# Mutations in a minibinder against a streptococcal TetR-family protein

The target was a Streptococcus protein containing a Firmicutes-type C-terminal domain of the TetR transcriptional regulators.

Target sequence, possibly a single domain: MIIISSIKRFSKYLITISSVINPLDYIAENVLPAIWKERQWIRCLYTTNIDPNFEDFIVSTYTKRGASNIVPKEGQFNLSNEEVVQLVTSLTVVVIKNWITQDNPSPPKHFKGEFLRLIRTPIYEYINHTAVTVSD

The site combined hydrophobic helical surfaces, including target W41, L45, F54 and F57, with the intervening T48–N53 loop and the N-terminal segment. The binder had 85 residues and four helices.

Starting binder sequence: SKRRKKNLLAQILLFQFFPEFAEEIAEYIQKNFEKELKDDPEFAKLVEEIDEKFKKIEKLAKENPEEAEKKREELIEEIKKLILS

A model of the two together, with the target as the first chain:
Amino acid sequence: MIIISSIKRFSKYLITISSVINPLDYIAENVLPAIWKERQWIRCLYTTNIDPNFEDFIVSTYTKRGASNIVPKEGQFNLSNEEVVQLVTSLTVVVIKNWITQDNPSPPKHFKGEFLRLIRTPIYEYINHTAVTVSD
Amino acid sequence: SKRRKKNLLAQILLFQFFPEFAEEIAEYIQKNFEKELKDDPEFAKLVEEIDEKFKKIEKLAKENPEEAEKKREELIEEIKKLILS
């Protein structure tokens, strides 16, 4: 059996989102540029993943690591703290995935504003509730 | 299977840039790529060599951090070429 044991020991460049006060601002300022810099090979995680659970694995792993430092406002949801953190993490991961897998993604300097706006704006406020009527 | 081998190499690199997930990624690789490693001894040997190179770099980092960082960057660029080829 092949052991990838060396991976556990080289932690010098740890990016620890769970230790920051404002994780979304941290992601916008630090994580998006890192993903952009390495986008050529990072895109392969999405285009070569035969296992459909890879995104679920990332979300669940990150949720476990981040749940203690992200406290949802009380009374907003009838959901557990872990459930709310998982949903926010899932949204964040999907927004990043859709961005970096475009044919010509915007550089992080330009995308970070839309990243924060998409996540911080209630969906209700930026979609049309009324169906578009097509007359012909 | 070429796609899956590139995916495994990309996951190894992901670990190098986001080491807080290191244990979880290692477990995921062992579970999801067992067949590819058993079915292709040459690829399994390549992955094992990459792991041994990272081990040597970790040991070197204790004695000569600047040289270890250089060798780590060189190995990462080599793996990127494998992914993108």

All structures were predicted and all binding outcomes were inferred from them, with nothing measured. Each mutant was made from, and compared with, the working design, the best up to that point. Residues below belong to the binder unless assigned to the target.

## 1. R3K + Q30N

R3K + Q30N gave a predicted gain and became the working design. In helix 1, position 3 moved from target T48 to I50, while position 30 in helix 2 still only grazed target M1–I3. R4 and Q11 gained hydrogen bonds to the target's I50 backbone and D51, respectively, which may have outweighed those N7 lost. Neither mutation could be credited alone.

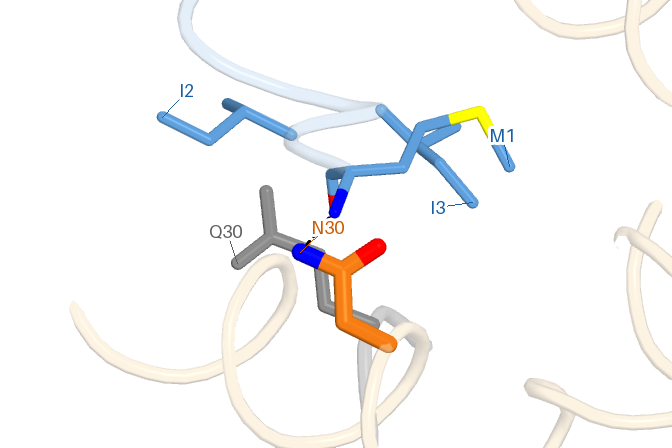
Q30N beside target M1, I2 and I3, with the old side chain gray, the new one orange and target residues blue. In every panel, a dashed line is a polar contact in that particular model; the text counts only contacts that most of the models share.

## 2. E20G + Y28V

E20G + Y28V caused a large predicted loss. Glycine at loop position 20 gave up hydrogen bonds to target I17 and S18, keeping only its backbone bond to target R65. Valine in helix 2 lost the tyrosine's contacts, including target F54 and F57, probably for lack of reach.

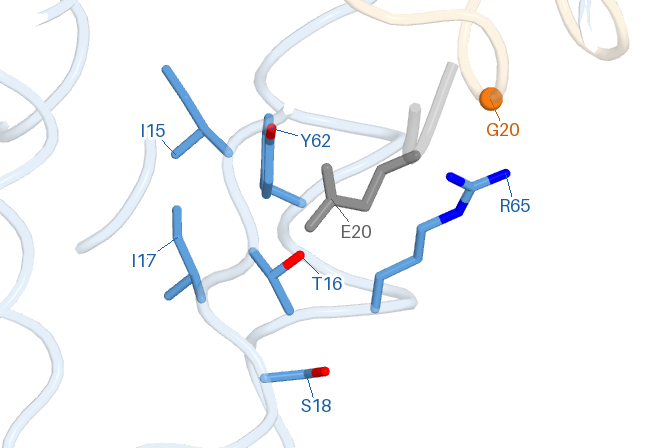
E20G near target I15–S18, Y62 and R65.

## 3. K55A

K55A left predicted binding about unchanged and was not retained. The helix 3 lysine had only brushed target S6, so alanine apparently removed little of value.

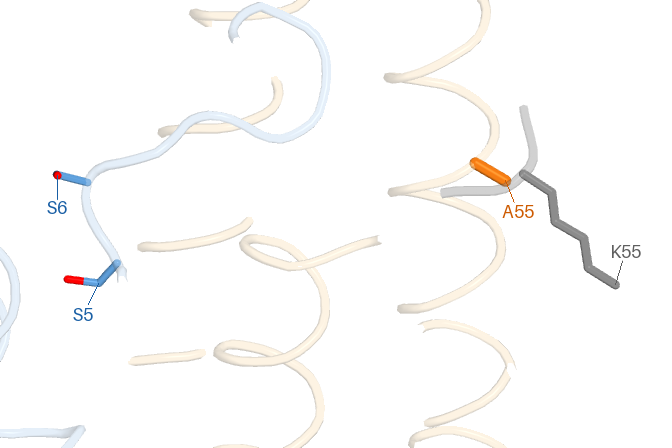
K55A beside target S5 and S6.

## 4. N7A + Q11L + K55A

With N7A + Q11L + K55A, the design was more likely to bind, by the model, and all three were carried forward. In a shifted pose, A7 rested on target T48 and L11 on target L45, replacing hydrogen bonds to target C44 and D51. Nonpolar side chains may suit this face of helix 1. K55A had been neutral alone, which pointed to the other two without separating them.

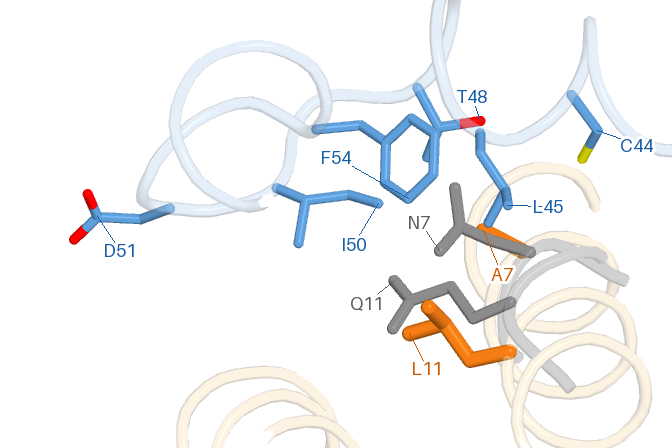
N7A and Q11L among target C44, L45, T48, I50, D51 and F54.

## 5. K3R + A7S

A large predicted loss followed K3R + A7S. Arginine lost the lysine's hydrogen bond to the target T47 backbone and its packing against target T47 and T48. Serine also left target T48 as the binder moved, suggesting a looser hold on that loop.

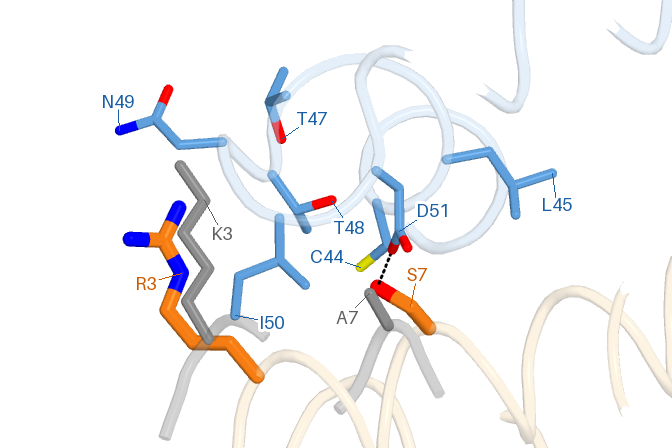
K3R and A7S near target C44, L45 and T47–D51.

## 6. L14K

L14K made the design far less likely to bind, by the model. Leucine in helix 1 had lain against target W41 and F54, whereas the mutant could not be placed reliably. Burying a charge between these aromatic rings was probably costly.

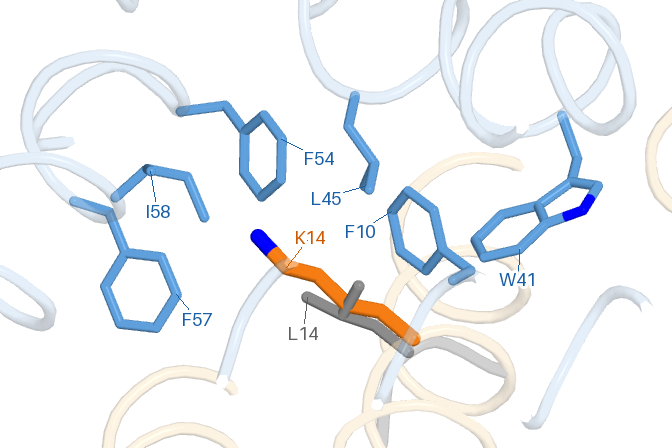
L14K laid onto the earlier pose, near target W41, L45, F54 and F57.

## 7. F17P + N32L

F17P + N32L produced a large predicted loss. Position 17 left target W41 for I4 and I7 in an altered pose, and proline may have distorted the end of helix 1. In helix 2, leucine still met target I50 and D51 but lost the asparagine's hydrogen bond to the latter's backbone.

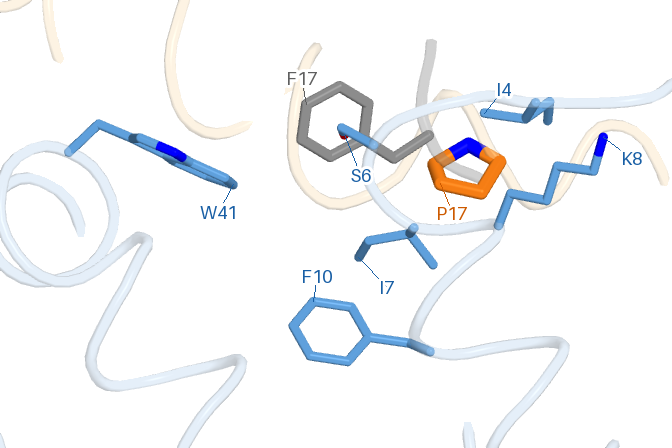
F17P with target I4, I7 and W41.

## 8. F18Y

By the model, F18Y was far less likely to bind. This loop phenylalanine had only skimmed target Y62, and tyrosine found no stable partner. The binder shifted and K3 lost its packing on target T47 and T48, but the local contacts did not explain why one hydroxyl cost so much.

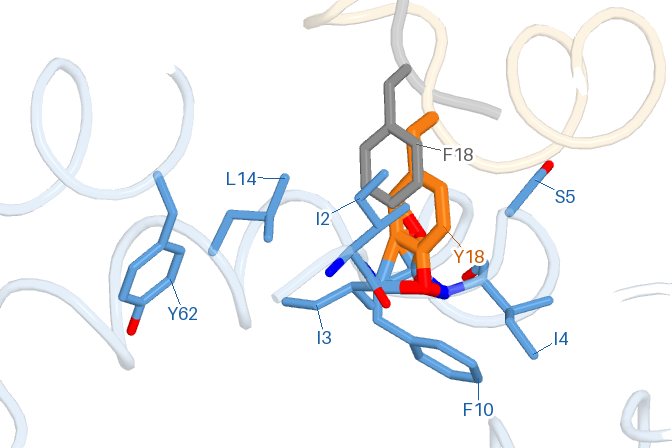
F18Y with target I2–S5, F10, L14 and Y62.

## 9. F21W + Y28E

F21W + Y28E brought a large predicted loss. The bulkier tryptophan left the loop's resting place on target T61, Y62 and R65 as the pose changed. Glutamate lost the tyrosine's packing on target I50, P52, F54 and F57, along with its hydrogen bonds to the target backbone. Like the mutant containing Y28V, this suggested a role for the ring without isolating it.

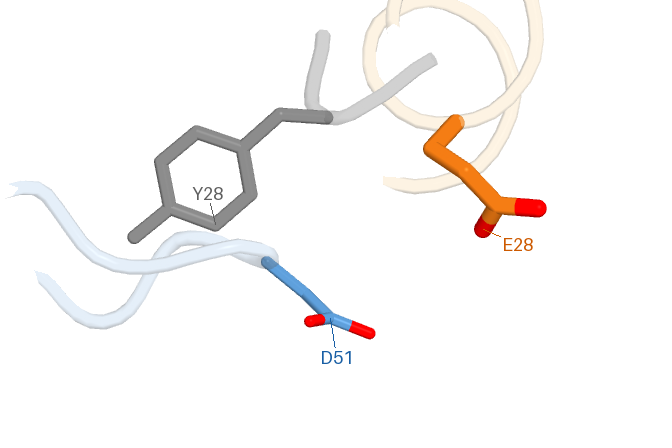
Y28E near target D51, with the old binder laid onto the new pose.

## 10. F21I

F21I yielded a predicted gain and joined the working design. Isoleucine met the same target residues, T61, Y62 and R65, but the pose adjusted so that L14 reached target L45, F18 target I15, and E20 target T16. The smaller hydrophobic side chain may have let its neighbours settle closer, outweighing a lost salt bridge between K31 and target D51.

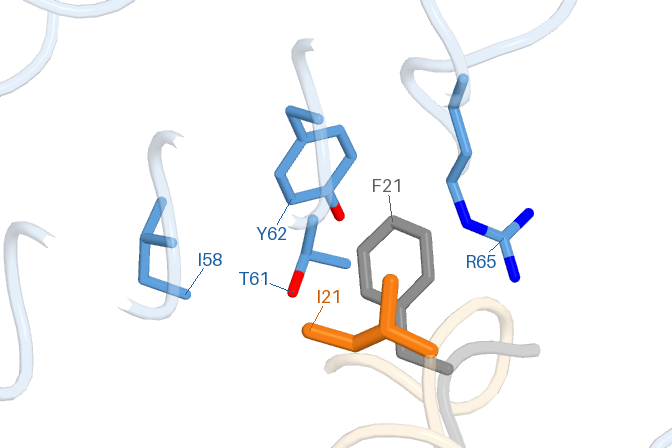
F21I near target I58, T61, Y62 and R65, with the old binder laid onto the new pose.

## 11. L13F + I21D

L13F + I21D led to a large predicted loss, with no dependable placement on the target. L13 had contacted target W41, and I21 target T61, Y62 and R65. Aspartate probably suited this packing role poorly despite the nearby arginine, although L13F could also have contributed.

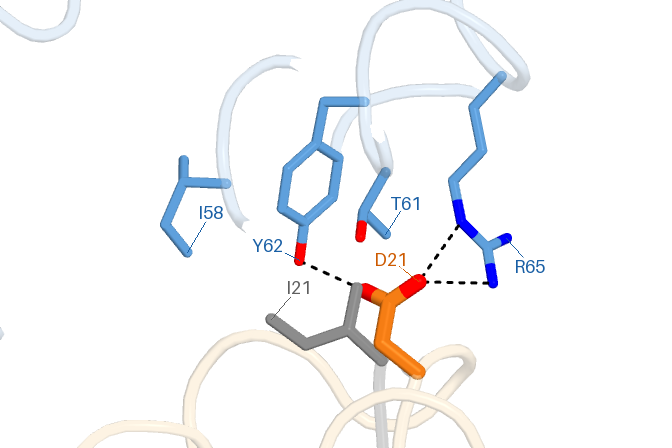
I21D with target I58, T61, Y62 and R65.

## 12. K3R + E34K

K3R + E34K was about as likely to bind as the working design, by the model, and was set aside. Arginine kept target T48 but lost T47, while position 34 in helix 2 remained marginal to target M1. New contacts with target F10 and L14 may have compensated. Arginine at position 3 was thus tolerable in this background.

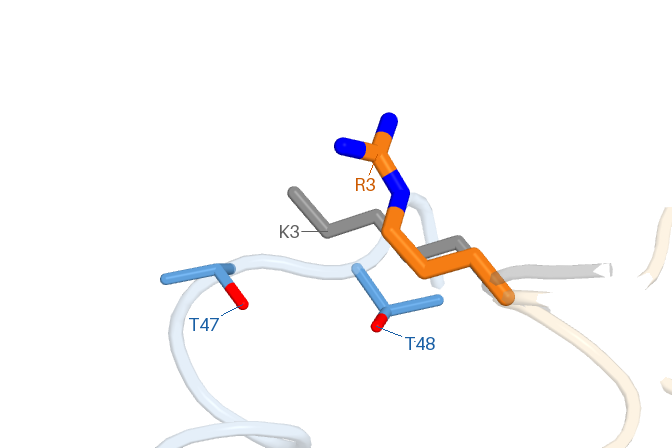
K3R beside target T47 and T48.

## 13. D51N

D51N made no appreciable difference to predicted binding and was not adopted. The binder's helix 3 aspartate had hydrogen-bonded to target S6, while asparagine made only glancing contacts nearby. That bond appeared dispensable.

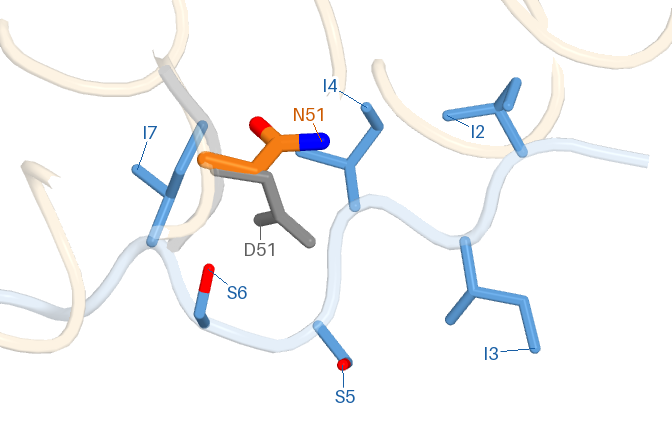
Binder D51N alongside target I2–I7.

## 14. K6Y + F17N + A26L

The result of K6Y + F17N + A26L was a large predicted loss. Asparagine gave up the phenylalanine's packing on target E38 and W41, Y6 found no lasting contact, and K3 came off target T47 and T48. In helix 2, L26 gained target I4 and I7. Removing the F17 ring was a plausible cause, though again not isolated.

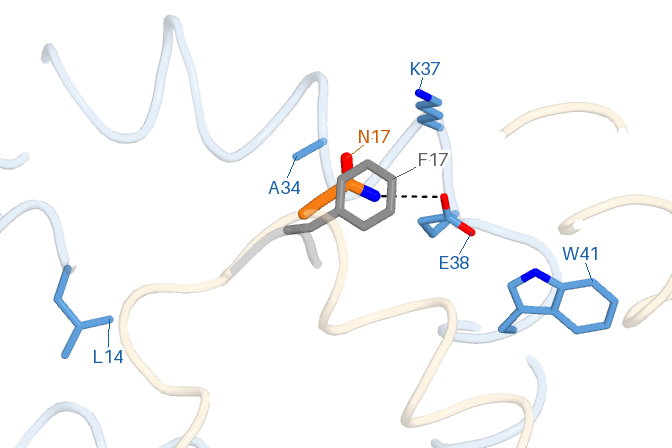
F17N near target A34, K37, E38 and W41.

## 15. L13F + L14Y + A22E

L13F + L14Y + A22E was much less likely to bind, by the model. F13 stayed on target W41, and E22 in helix 2 lightly touched target I7–R9. Y14 gained target I42 and a hydrogen bond to target Y46 but left target W41. The larger rings may have displaced helix 1, since the pose moved and K3 lost target T47.

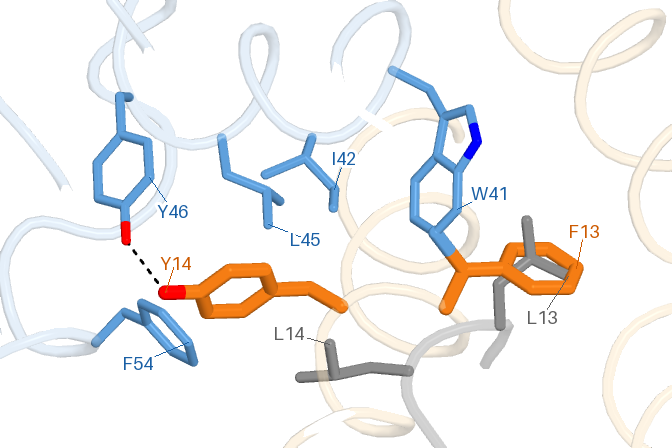
L14Y and L13F among target W41, I42, L45, Y46 and F54.

## 16. A7S + I21F

A7S + I21F gave a predicted loss. Both positions kept their partners, and serine added a hydrogen bond to target T48. However, L14 lost target L45 and E20 lost target T16. Both contacts had arrived with F21I, so the reversion plausibly contributed.

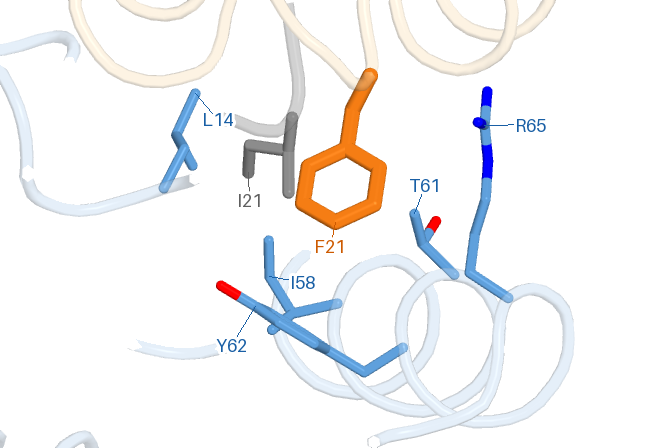
I21F near target T61, Y62 and R65.

## 17. E20A + E24D

E20A + E24D brought neither a clear predicted gain nor a loss, and the working design stood. Alanine shed the glutamate's hydrogen bonds. In helix 2, aspartate kept target F57, T61 and R65 and added a salt bridge to target K64. Either the E20 network mattered little or the new contacts offset its removal.

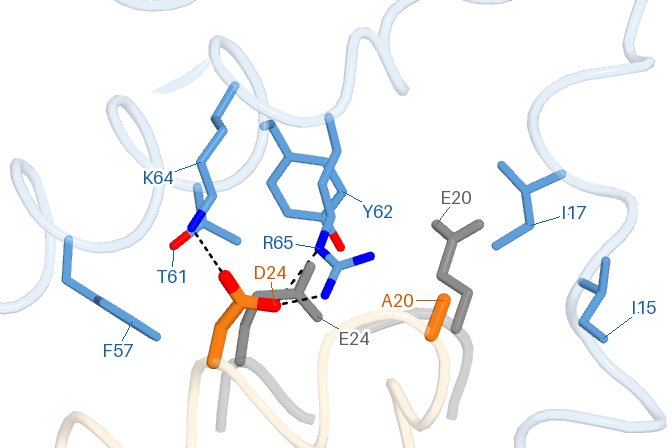
E20A and E24D near target I17, F57, T61, Y62, K64 and R65.

## 18. R4M + D51P

R4M + D51P resulted in a large predicted loss. In a changed pose, methionine lay against target I50, giving up the arginine's contact with target T48 and hydrogen bond to the target N49 backbone. Proline lost the bond to target S6, but D51N had done so harmlessly. Disruption of helix 3 or the loss of R4 seemed likelier causes.

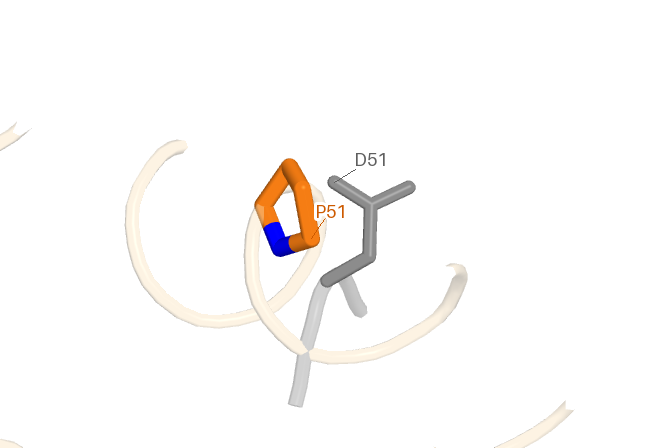
Binder D51P, with the old binder laid onto the new pose and no target residue near enough to draw.

## Best design and predicted preferences

The best design was mutant 10, carrying R3K + N7A + Q11L + F21I + Q30N + K55A. It was far more likely to bind than the starting design, by the model, and its interface was predicted with confidence.

Final binder sequence: SKKRKKALLALILLFQFFPEIAEEIAEYINKNFEKELKDDPEFAKLVEEIDEKFAKIEKLAKENPEEAEKKREELIEEIKKLILS

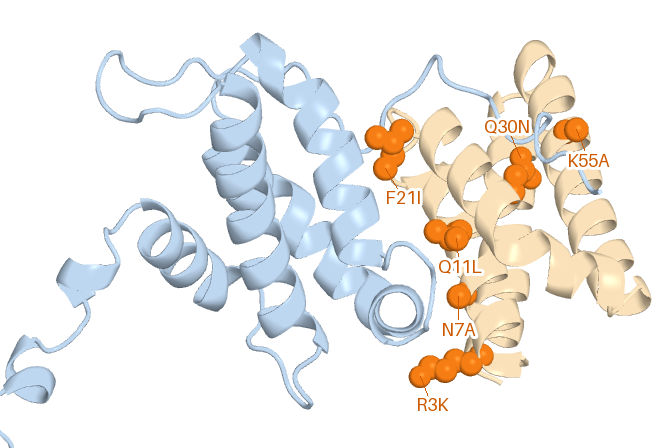
The final complex, with the target pale blue, the binder pale orange and side chains that differ from the start as orange spheres.

The predictions favored a nonpolar helix 1 face, with L11, L13, L14 and F17 covering target W41, L45 and F54, and a small A7 against target T48. K3 and R4 supplied long hydrogen-bond donors to the adjacent target loop. Position 21 did best with a compact hydrophobic side chain against target T61, Y62 and R65, and position 18 preferred phenylalanine to tyrosine. In helix 2, the favored designs kept an acidic residue at 24 near target R65 and tyrosine at 28 across target F54 and F57.

The predictions argued against lysine at 14. Less directly, through combined mutations, they disfavored larger rings at 13 and 14, tryptophan or aspartate at 21, removal of the rings at 17 and 28, and proline within helices. K55 and the hydrogen bond from binder D51 appeared expendable, and adding a hydrogen bond did not ensure a predicted gain when packing was lost elsewhere.